# A minibinder for PagP, mutation by mutation

Our target is the lipid A acyltransferase PagP from Laribacter hongkongensis.

Target sequence: GDTVPAVPETPAAPAAPAVQETPASSAAPGFWQRSWDNVETTWRSDRYELYLPAITWHNRAFYDRDKIDEYNEHPWGLGLGRYRYDSDGNWHALYAMFFLDSHDKVEPFAGYAWQKIWRPADDVRLGAGFTVGVTARSDYSYIPFPAILPLVSVEYRRLALQATYIPGGHNNGNVLFGWLRWQL

Starting binder sequence: MLEMLEQRFAEVAAEYFGYLADAQKYAELVEQAEKNGADEAILQYYKDNLKYAKEMFYETMYQLFTLMILIDEQEEKEEEEAANN

Computed backbone of the complex, before any changes:
């Protein structure tokens, strides 16, 4: 029984990762509780930042030439988010963004974002992470649908350049989208 | 100096939002006028206002970016002066 714990290094320990090896784990919040707590903490943040769409680039490998010539790759819109840096120094945001596409139709996007942040210098930050959100497009009668998108950023003090890649199919999606963020 | 830059940023940001709203407004008016076969002079008026709103939107975007750089630089300068006193 209890006298055999001294052989824990045996590879045959059947319950090492999945069994109750974490004596306090029953009291620790699960993944969904931690996720919701992060969203709520971010929602209560009193720090705001503006999002200013700056560039859209359509991946030419997935677009017919005549289709790509129709697109305006200079997006225009506005976003606002609440943000915080957590105890590990990572960035969290809860945001809403609206932009006008090349046919001047409103395309909303709202969601939650997280980035791991590296600080190579006191005023410089580099970020990589993802956002989970909901968007709606006029092409689909503004029916909301969920999206998960990667994020990268280069940041200096209050100013950041952040970007995502929107996957898709032929003549649809496969867009690099970048924006400025400004901490208020 | 920093307070003045922040005030100017707020003023330009308000203009930016206004031109964005104007662009959305006139884009809708152009679309409706084209669908309804509006008089050519009215359609051109809406198109001219849409063009103007887009141009002013990009101009205020550039002004905001410039102010962001200036504010960051001014904050860094004032932090250094405070650290030296």
């Amino acid at each position: 029984g209890d006298t055999v714990p001294a052989v824990p290094e045996t590879p045959a320990a059947p319950a090492a990762p999945a069994v109750q090896e974490t004596p306090a784990s029953s009291a620790a919040p699960g993944f969904w509780q931690r996720s919701w707590d992060n969203v709520e903490t971010t929602w209560r943040s009193d720090r705001y930042e503006l999002y200013l769409p700056a560039i859209t680039w359509h991946n030419r490998a997935f677009y017919d030439r005549d289709k790509i010539d129709e697109y305006n790759e200079h997006p225009w819109g506005l976003g606002l988010g609440r943000y915080r840096y957590d105890s590990d120094g990572n960035w969290h945001a809860l945001y809403a963004m609206f932009f006008l596409d090349s046919h001047d139709k409103v395309e909303p996007f709202a969601g939650y974002a997280w980035q791991k942040i590296w600080r190579p210098a006191d005023d410089v930050r580099l970020g990589a992470g993802f956002t989970v959100g909901v968007t709606a497009r006029s092409d689909y009668s503004y029916i909301p649908f969920p999206a998960i998108l990667p994020l990268v950023s280069v940041e200096y003090r209050r100013l950041a350049l952040q970007a995502t890649y929107i996957p898709g199919g032929h003549n649809n999606g496969n867009v690099l989208f970048g924006w400025l963020r400004w901490q208020l | 100096m920093l307070e003045m830059l922040e005030q100017r940023f707020a003023e330009v940001a308000a203009e930016y939002f206004g031109y964005l709203a104007d662009a959305q407004k006139y884009a809708e008016l152009v679309e409706q006028a084209e669908k309804n076969g509006a008089d050519e002079a009215i359609l051109q008026y809406y198109k001219d206002n849409l063009k103007y709103a887009k141009e002013m939107f990009y101009e205020t975007m550039y002004q905001l970016f410039t102010l962001m750089i200036l504010i960051d630089e001014q904050e860094e300068k004032e932090e250094e002066e405070a650290a030296n006193n």

All structures and binding outcomes here are computed predictions, not measurements.

## Along the target's hydrophobic strands

We begin with three binder mutations: leucine 20 to valine, tyrosine 58 to glutamine and aspartate 72 to glutamine. Leu20 lies against target Trp76, Gly77 and Leu78, and Tyr58 hydrogen-bonds to the backbone of target His74. Asp72 meets target Arg157, Arg158 and Trp182.

Probably, these mutations leave the binder holding the target about as tightly, so the start remains our parent sequence, the one we build on. Val20 loses target Trp76, Gln58 picks it up, and Gln72 still bonds to the target's backbone. Losses and gains may cancel.

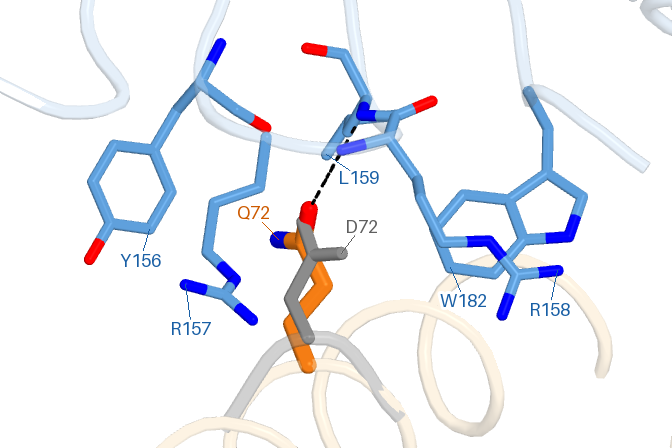
Aspartate 72 to glutamine, with the old side chain gray, the new one orange, and target Tyr156 through Leu159 and Trp182 blue. Dashes in these pictures mark polar contacts in a single prediction; the text counts only contacts that most of the models share.

Consider methionine 61 to isoleucine, in the binder's second helix, where methionine touches target Leu52, Ala54 and Leu180. Relative to the parent sequence, predicted affinity is sharply lowered. No reliable bound arrangement emerges. Perhaps isoleucine, which branches close to the backbone, fits this spot poorly.

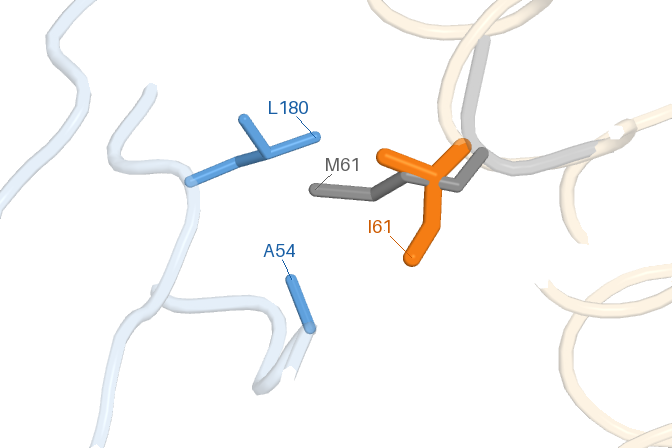
Methionine 61 to isoleucine near target Ala54 and Leu180, with the old binder laid onto the new pose.

Next come glutamate 6 to glutamine, tyrosine 16 to isoleucine and methionine 68 to phenylalanine. Glu6 forms a salt bridge with target Arg158. Tyr16 touches target Leu52 and Leu78 and bonds to the Gly77 backbone, while Met68 covers target Leu52, Leu159 and Trp182.

The three together: a far worse binder, as predicted. Its placement is uncertain, and we cannot separate the lost charge from the altered packing.

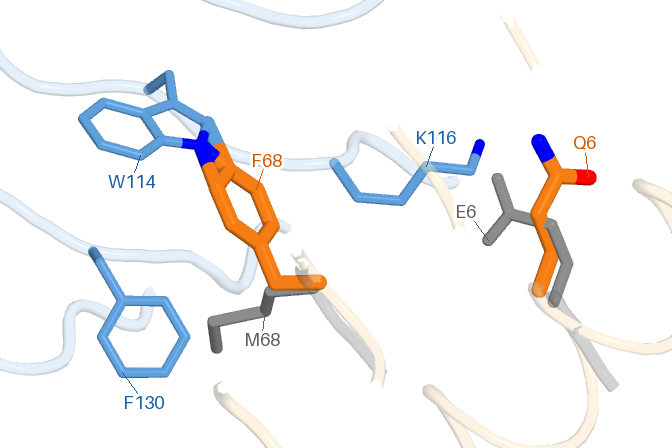
Methionine 68 to phenylalanine and glutamate 6 to glutamine, with target Trp114, Lys116 and Phe130 and the old binder overlaid on the new pose.

Now take tyrosine 16 to asparagine, lysine 54 to isoleucine and methionine 61 to phenylalanine. Tyr16 and Met61 share target Leu52, while Lys54 touches target Trp76 and pairs with target Asp104.

In comparison to the parent sequence, this design shows a large predicted loss of affinity. The model cannot place it dependably. Both designs replacing Tyr16 fare badly, suggesting that its ring matters, though neither isolates it.

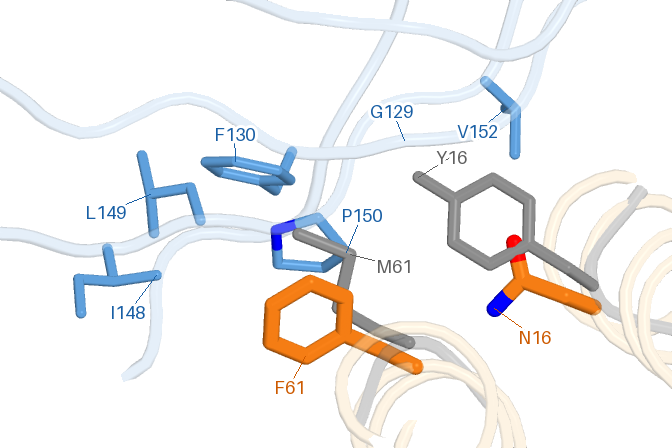
Methionine 61 to phenylalanine and tyrosine 16 to asparagine, with target Phe130, Ile148, Leu149 and Pro150 and the old binder overlaid on the new pose.

Phenylalanine 57 to valine shrinks a binder side chain resting on target Trp76. Against the target, this variant is predicted to perform better than the parent sequence, and we carry it forward.

Val57 still touches that tryptophan. Binder Ile69 gains target Leu159, while binder Phe9 and Met68 lose target Leu50 and Leu52, respectively. The smaller residue may let the helices settle differently, though the contacts offer no clear explanation.

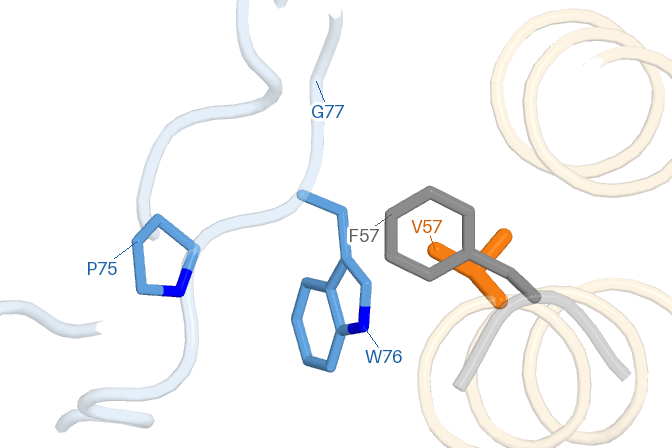
Phenylalanine 57 to valine beside target Pro75, Trp76 and Gly77.

## The charged ends and the patch between them

Our next design combines glutamate 6 to isoleucine, aspartate 48 to histidine and aspartate 72 to glutamine. Glu6 pairs with target Arg158, Asp48 has no lasting target contact, and Asp72 now meets target Tyr156 through Leu159, plus Trp182.

Probably, these mutations leave the binder holding on much less tightly. There is no trustworthy complex to inspect. Since Gln72 is tolerated in our first design, suspicion falls on the lost salt bridge, although His48 could contribute.

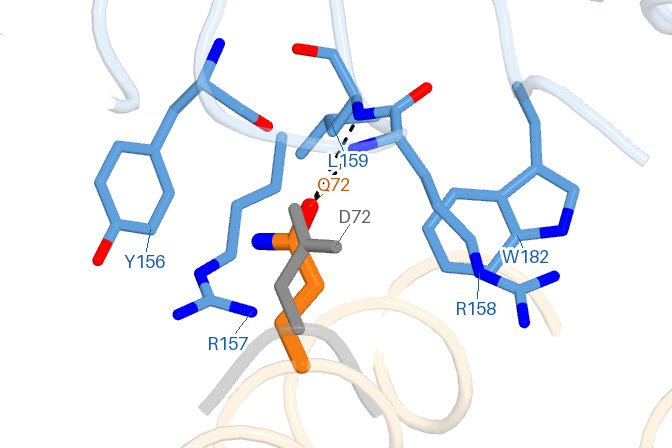
Aspartate 72 to glutamine, with target Tyr156 through Leu159 and Trp182.

Consider methionine 61 to tyrosine, where methionine currently touches target Leu52 and Ala54. Relative to the parent sequence, modelled affinity is essentially neither raised nor lowered, so methionine stays.

Tyr61 hydrogen-bonds to the backbone of target Leu52 and Pro53 and reaches target Trp76 and Leu180. However, binder Phe65 and Met68 both lose target Leu159. A ring apparently fits, perhaps at a cost to neighboring contacts.

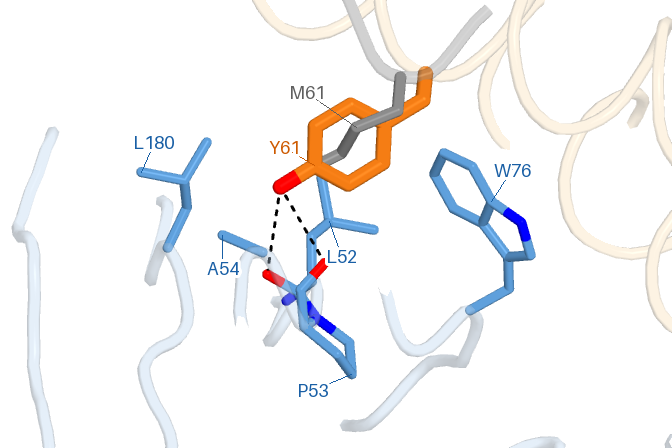
Methionine 61 to tyrosine among target Leu52, Pro53, Ala54, Trp76 and Leu180.

In the binder's first helix, Ala27 only grazes target Asp104. Alanine 27 to histidine: no appreciable change in predicted binding, and we keep alanine. Histidine leans on that aspartate and bonds to its backbone, while binder Glu76 loses its packing against target Arg157. A new hydrogen bond may barely repay the cost of displacing water.

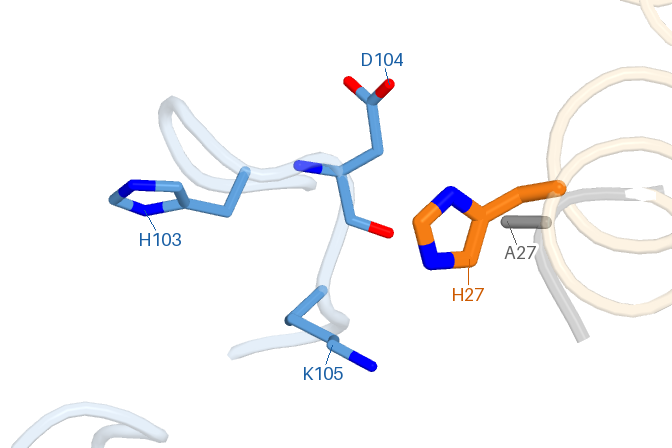
Alanine 27 to histidine beside target His103, Asp104 and Lys105.

Now we have phenylalanine 17 to isoleucine, alanine 23 to phenylalanine and isoleucine 71 to leucine. Phe17 rests on target Leu78, Ala23 brushes target Leu100, and Ile71 touches target Trp182. In comparison to the parent sequence, the binder carrying all three shows a large loss of computed affinity.

Ile17 and Leu71 keep those partners, and Phe23 presses against target Trp76 and Leu100. Other contacts appear, including a salt bridge from binder Glu28 to target Lys105. Yet binder Glu6 loses target Arg158, and binder Phe9 loses target Trp182. The first helix may shift, gaining at one end while loosening at the other.

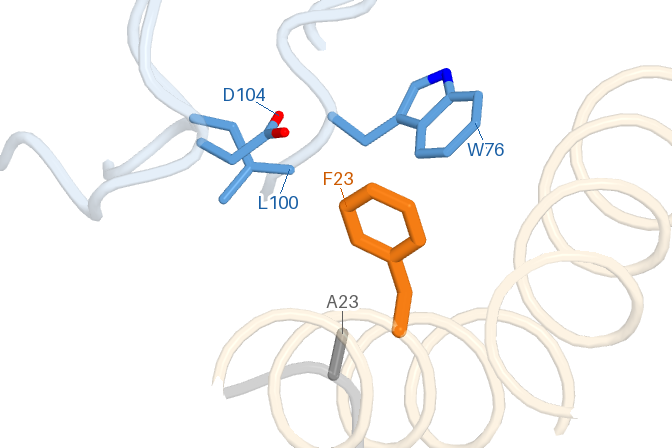
Alanine 23 to phenylalanine near target Trp76, Leu100 and Asp104.

Glutamate 76 to asparagine removes a binder charge close to the like-charged target Asp123. That glutamate also hydrogen-bonds to target Tyr156 and lies along target Arg157.

Against the target, this variant is expected to perform far worse than the parent sequence. It finds no convincing binding position. Glutamate's reach and favorable interactions plausibly outweigh the nearby repulsion.

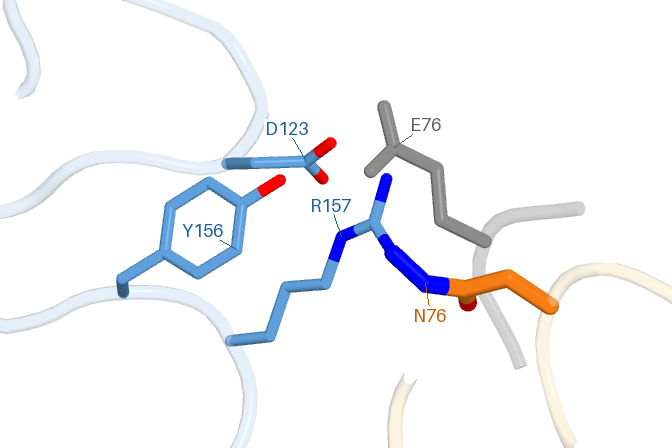
Glutamate 76 to asparagine, with target Asp123, Tyr156 and Arg157.

## The arginine loop, the central strands and the Asp104 edge

Next are phenylalanine 17 to valine, alanine 27 to tyrosine and aspartate 72 to tryptophan. Phe17 contacts target Leu78, Ala27 skims target Asp104, and Asp72 bonds to the backbone of target Arg158 and Leu159.

Probably, this combination leaves the binder gripping much less tightly. Its bound geometry is unresolved. Tryptophan could crowd the loop and valine could weaken packing, but we cannot assign the blame.

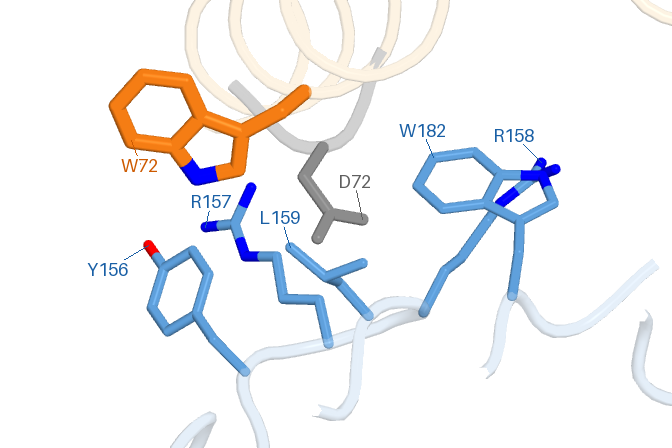
Aspartate 72 to tryptophan, with target Tyr156 through Leu159 and Trp182.

Consider aspartate 22 to glutamate, methionine 61 to leucine and aspartate 72 to glutamine. Asp22 has no regular target partner, Met61 touches target Leu52 and Ala54, and Asp72 holds the target's arginine loop. Predicted affinity is about level with the parent sequence, which we retain.

Glu22 stays unengaged, Leu61 keeps only target Leu52, and Gln72 preserves the backbone hydrogen bonds. Packing elsewhere is both gained and lost, so these substitutions may preserve enough of the original chemistry to break even.

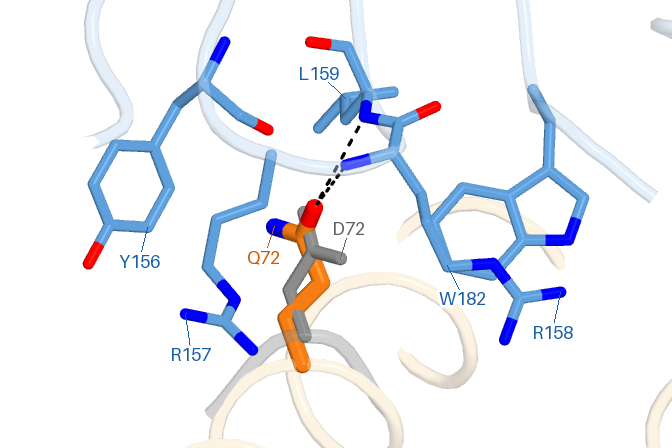
Aspartate 72 to glutamine beside target Tyr156 through Leu159 and Trp182.

Now take alanine 27 to tyrosine, methionine 61 to phenylalanine and glutamate 79 to aspartate. Ala27 just reaches target Asp104, Met61 sits over target Leu52 and Ala54, and Glu79 pairs with target Arg157. These mutations together: a better predicted binder, and our new parent sequence.

Tyr27 rests against target Asp104, Phe61 adds target His74 and Leu180, and Asp79 keeps the salt bridge. The rings may fill space more completely, though no mutation earns the credit alone. Notice that Tyr27 and Phe61 each appear in an earlier, much poorer design, so the accompanying mutations seem to matter.

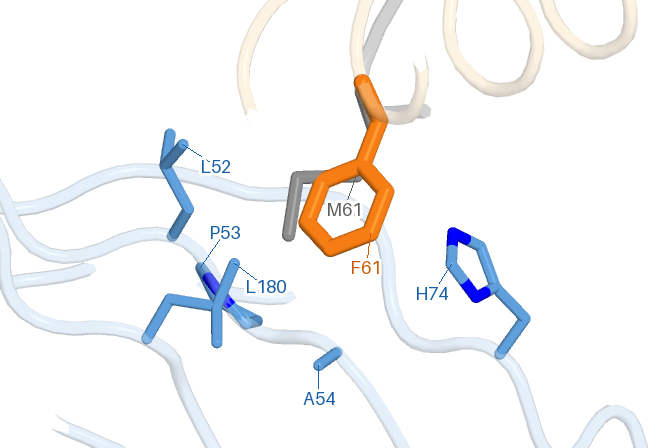
Methionine 61 to phenylalanine among target Leu52, Pro53, Ala54, His74 and Leu180.

We turn to alanine 21 to methionine, glutamine 24 to valine and aspartate 72 to asparagine. Ala21 makes no consistent contact, and Gln24 grazes target Leu100 and Val106. Asp72 touches target Arg157 and Trp182 and bonds to the Arg158 backbone. In comparison to the parent sequence, this design shows a predicted gain in affinity, and we keep it.

Met21 reaches target Phe98, Val24 settles on target Val106, and Asn72 adds a hydrogen bond to the backbone of target Tyr156. Binder Tyr27 also gains target His103 and Lys105, while binder Phe61 trades target His74 for Trp76. Broader hydrophobic coverage and an amide that can donate hydrogen bonds may both help.

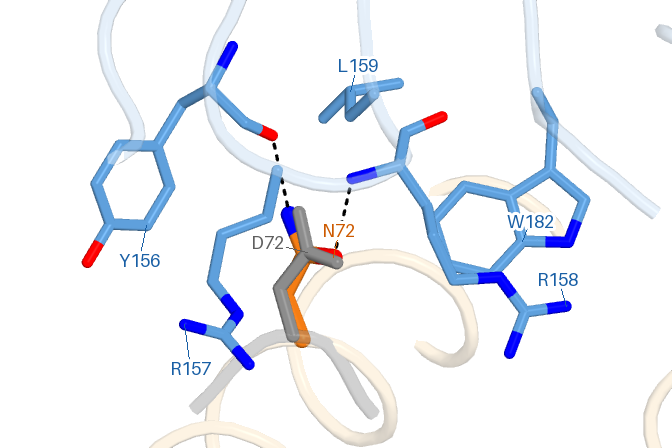
Aspartate 72 to asparagine beside target Tyr156 through Leu159 and Trp182.

## The whole interface

That design is the best overall, with predicted binding far better than the start. It carries Met21, Val24, Tyr27, Val57, Phe61, Asn72 and Asp79.

Final binder sequence: MLEMLEQRFAEVAAEYFGYLMDAVKYYELVEQAEKNGADEAILQYYKDNLKYAKEMVYETFYQLFTLMILINEQEEKEDEEAANN

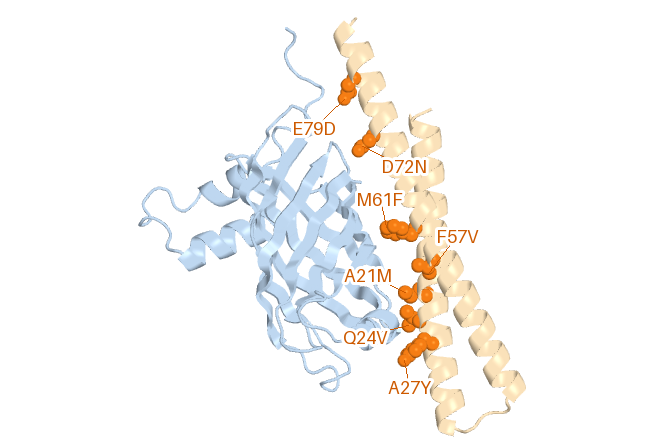
The final complex, with the target pale blue, the binder pale orange and side chains that differ from the start as orange spheres.

So what does PagP want? The predictions favor a long hydrophobic face across its strands. Binder Phe9, Tyr16, Phe17, Leu20, Met21 and Val24 supply it from the first helix, and Phe61, Leu64, Phe65, Met68 and Ile71 from the second. They favor a compact valine at binder position 57 against target Trp76, while position 61 accommodates methionine, leucine or an aromatic ring.

At the ends, they favor polar anchors. Binder Tyr27, Glu31 and Lys54 meet the target's Asp104 and Lys105 edge. Acidic residues at binder positions 6, 75, 76 and 79 face target Arg157 and Arg158, with a modestly sized hydrogen-bonding side chain at binder position 72.

The clearest things to avoid in the binder are isoleucine at 61 and asparagine at 76. More tentatively, because these changes come only in combinations, the predictions discourage replacing Glu6, Tyr16 or Phe17, or putting bulky rings at 23, 68 or 72.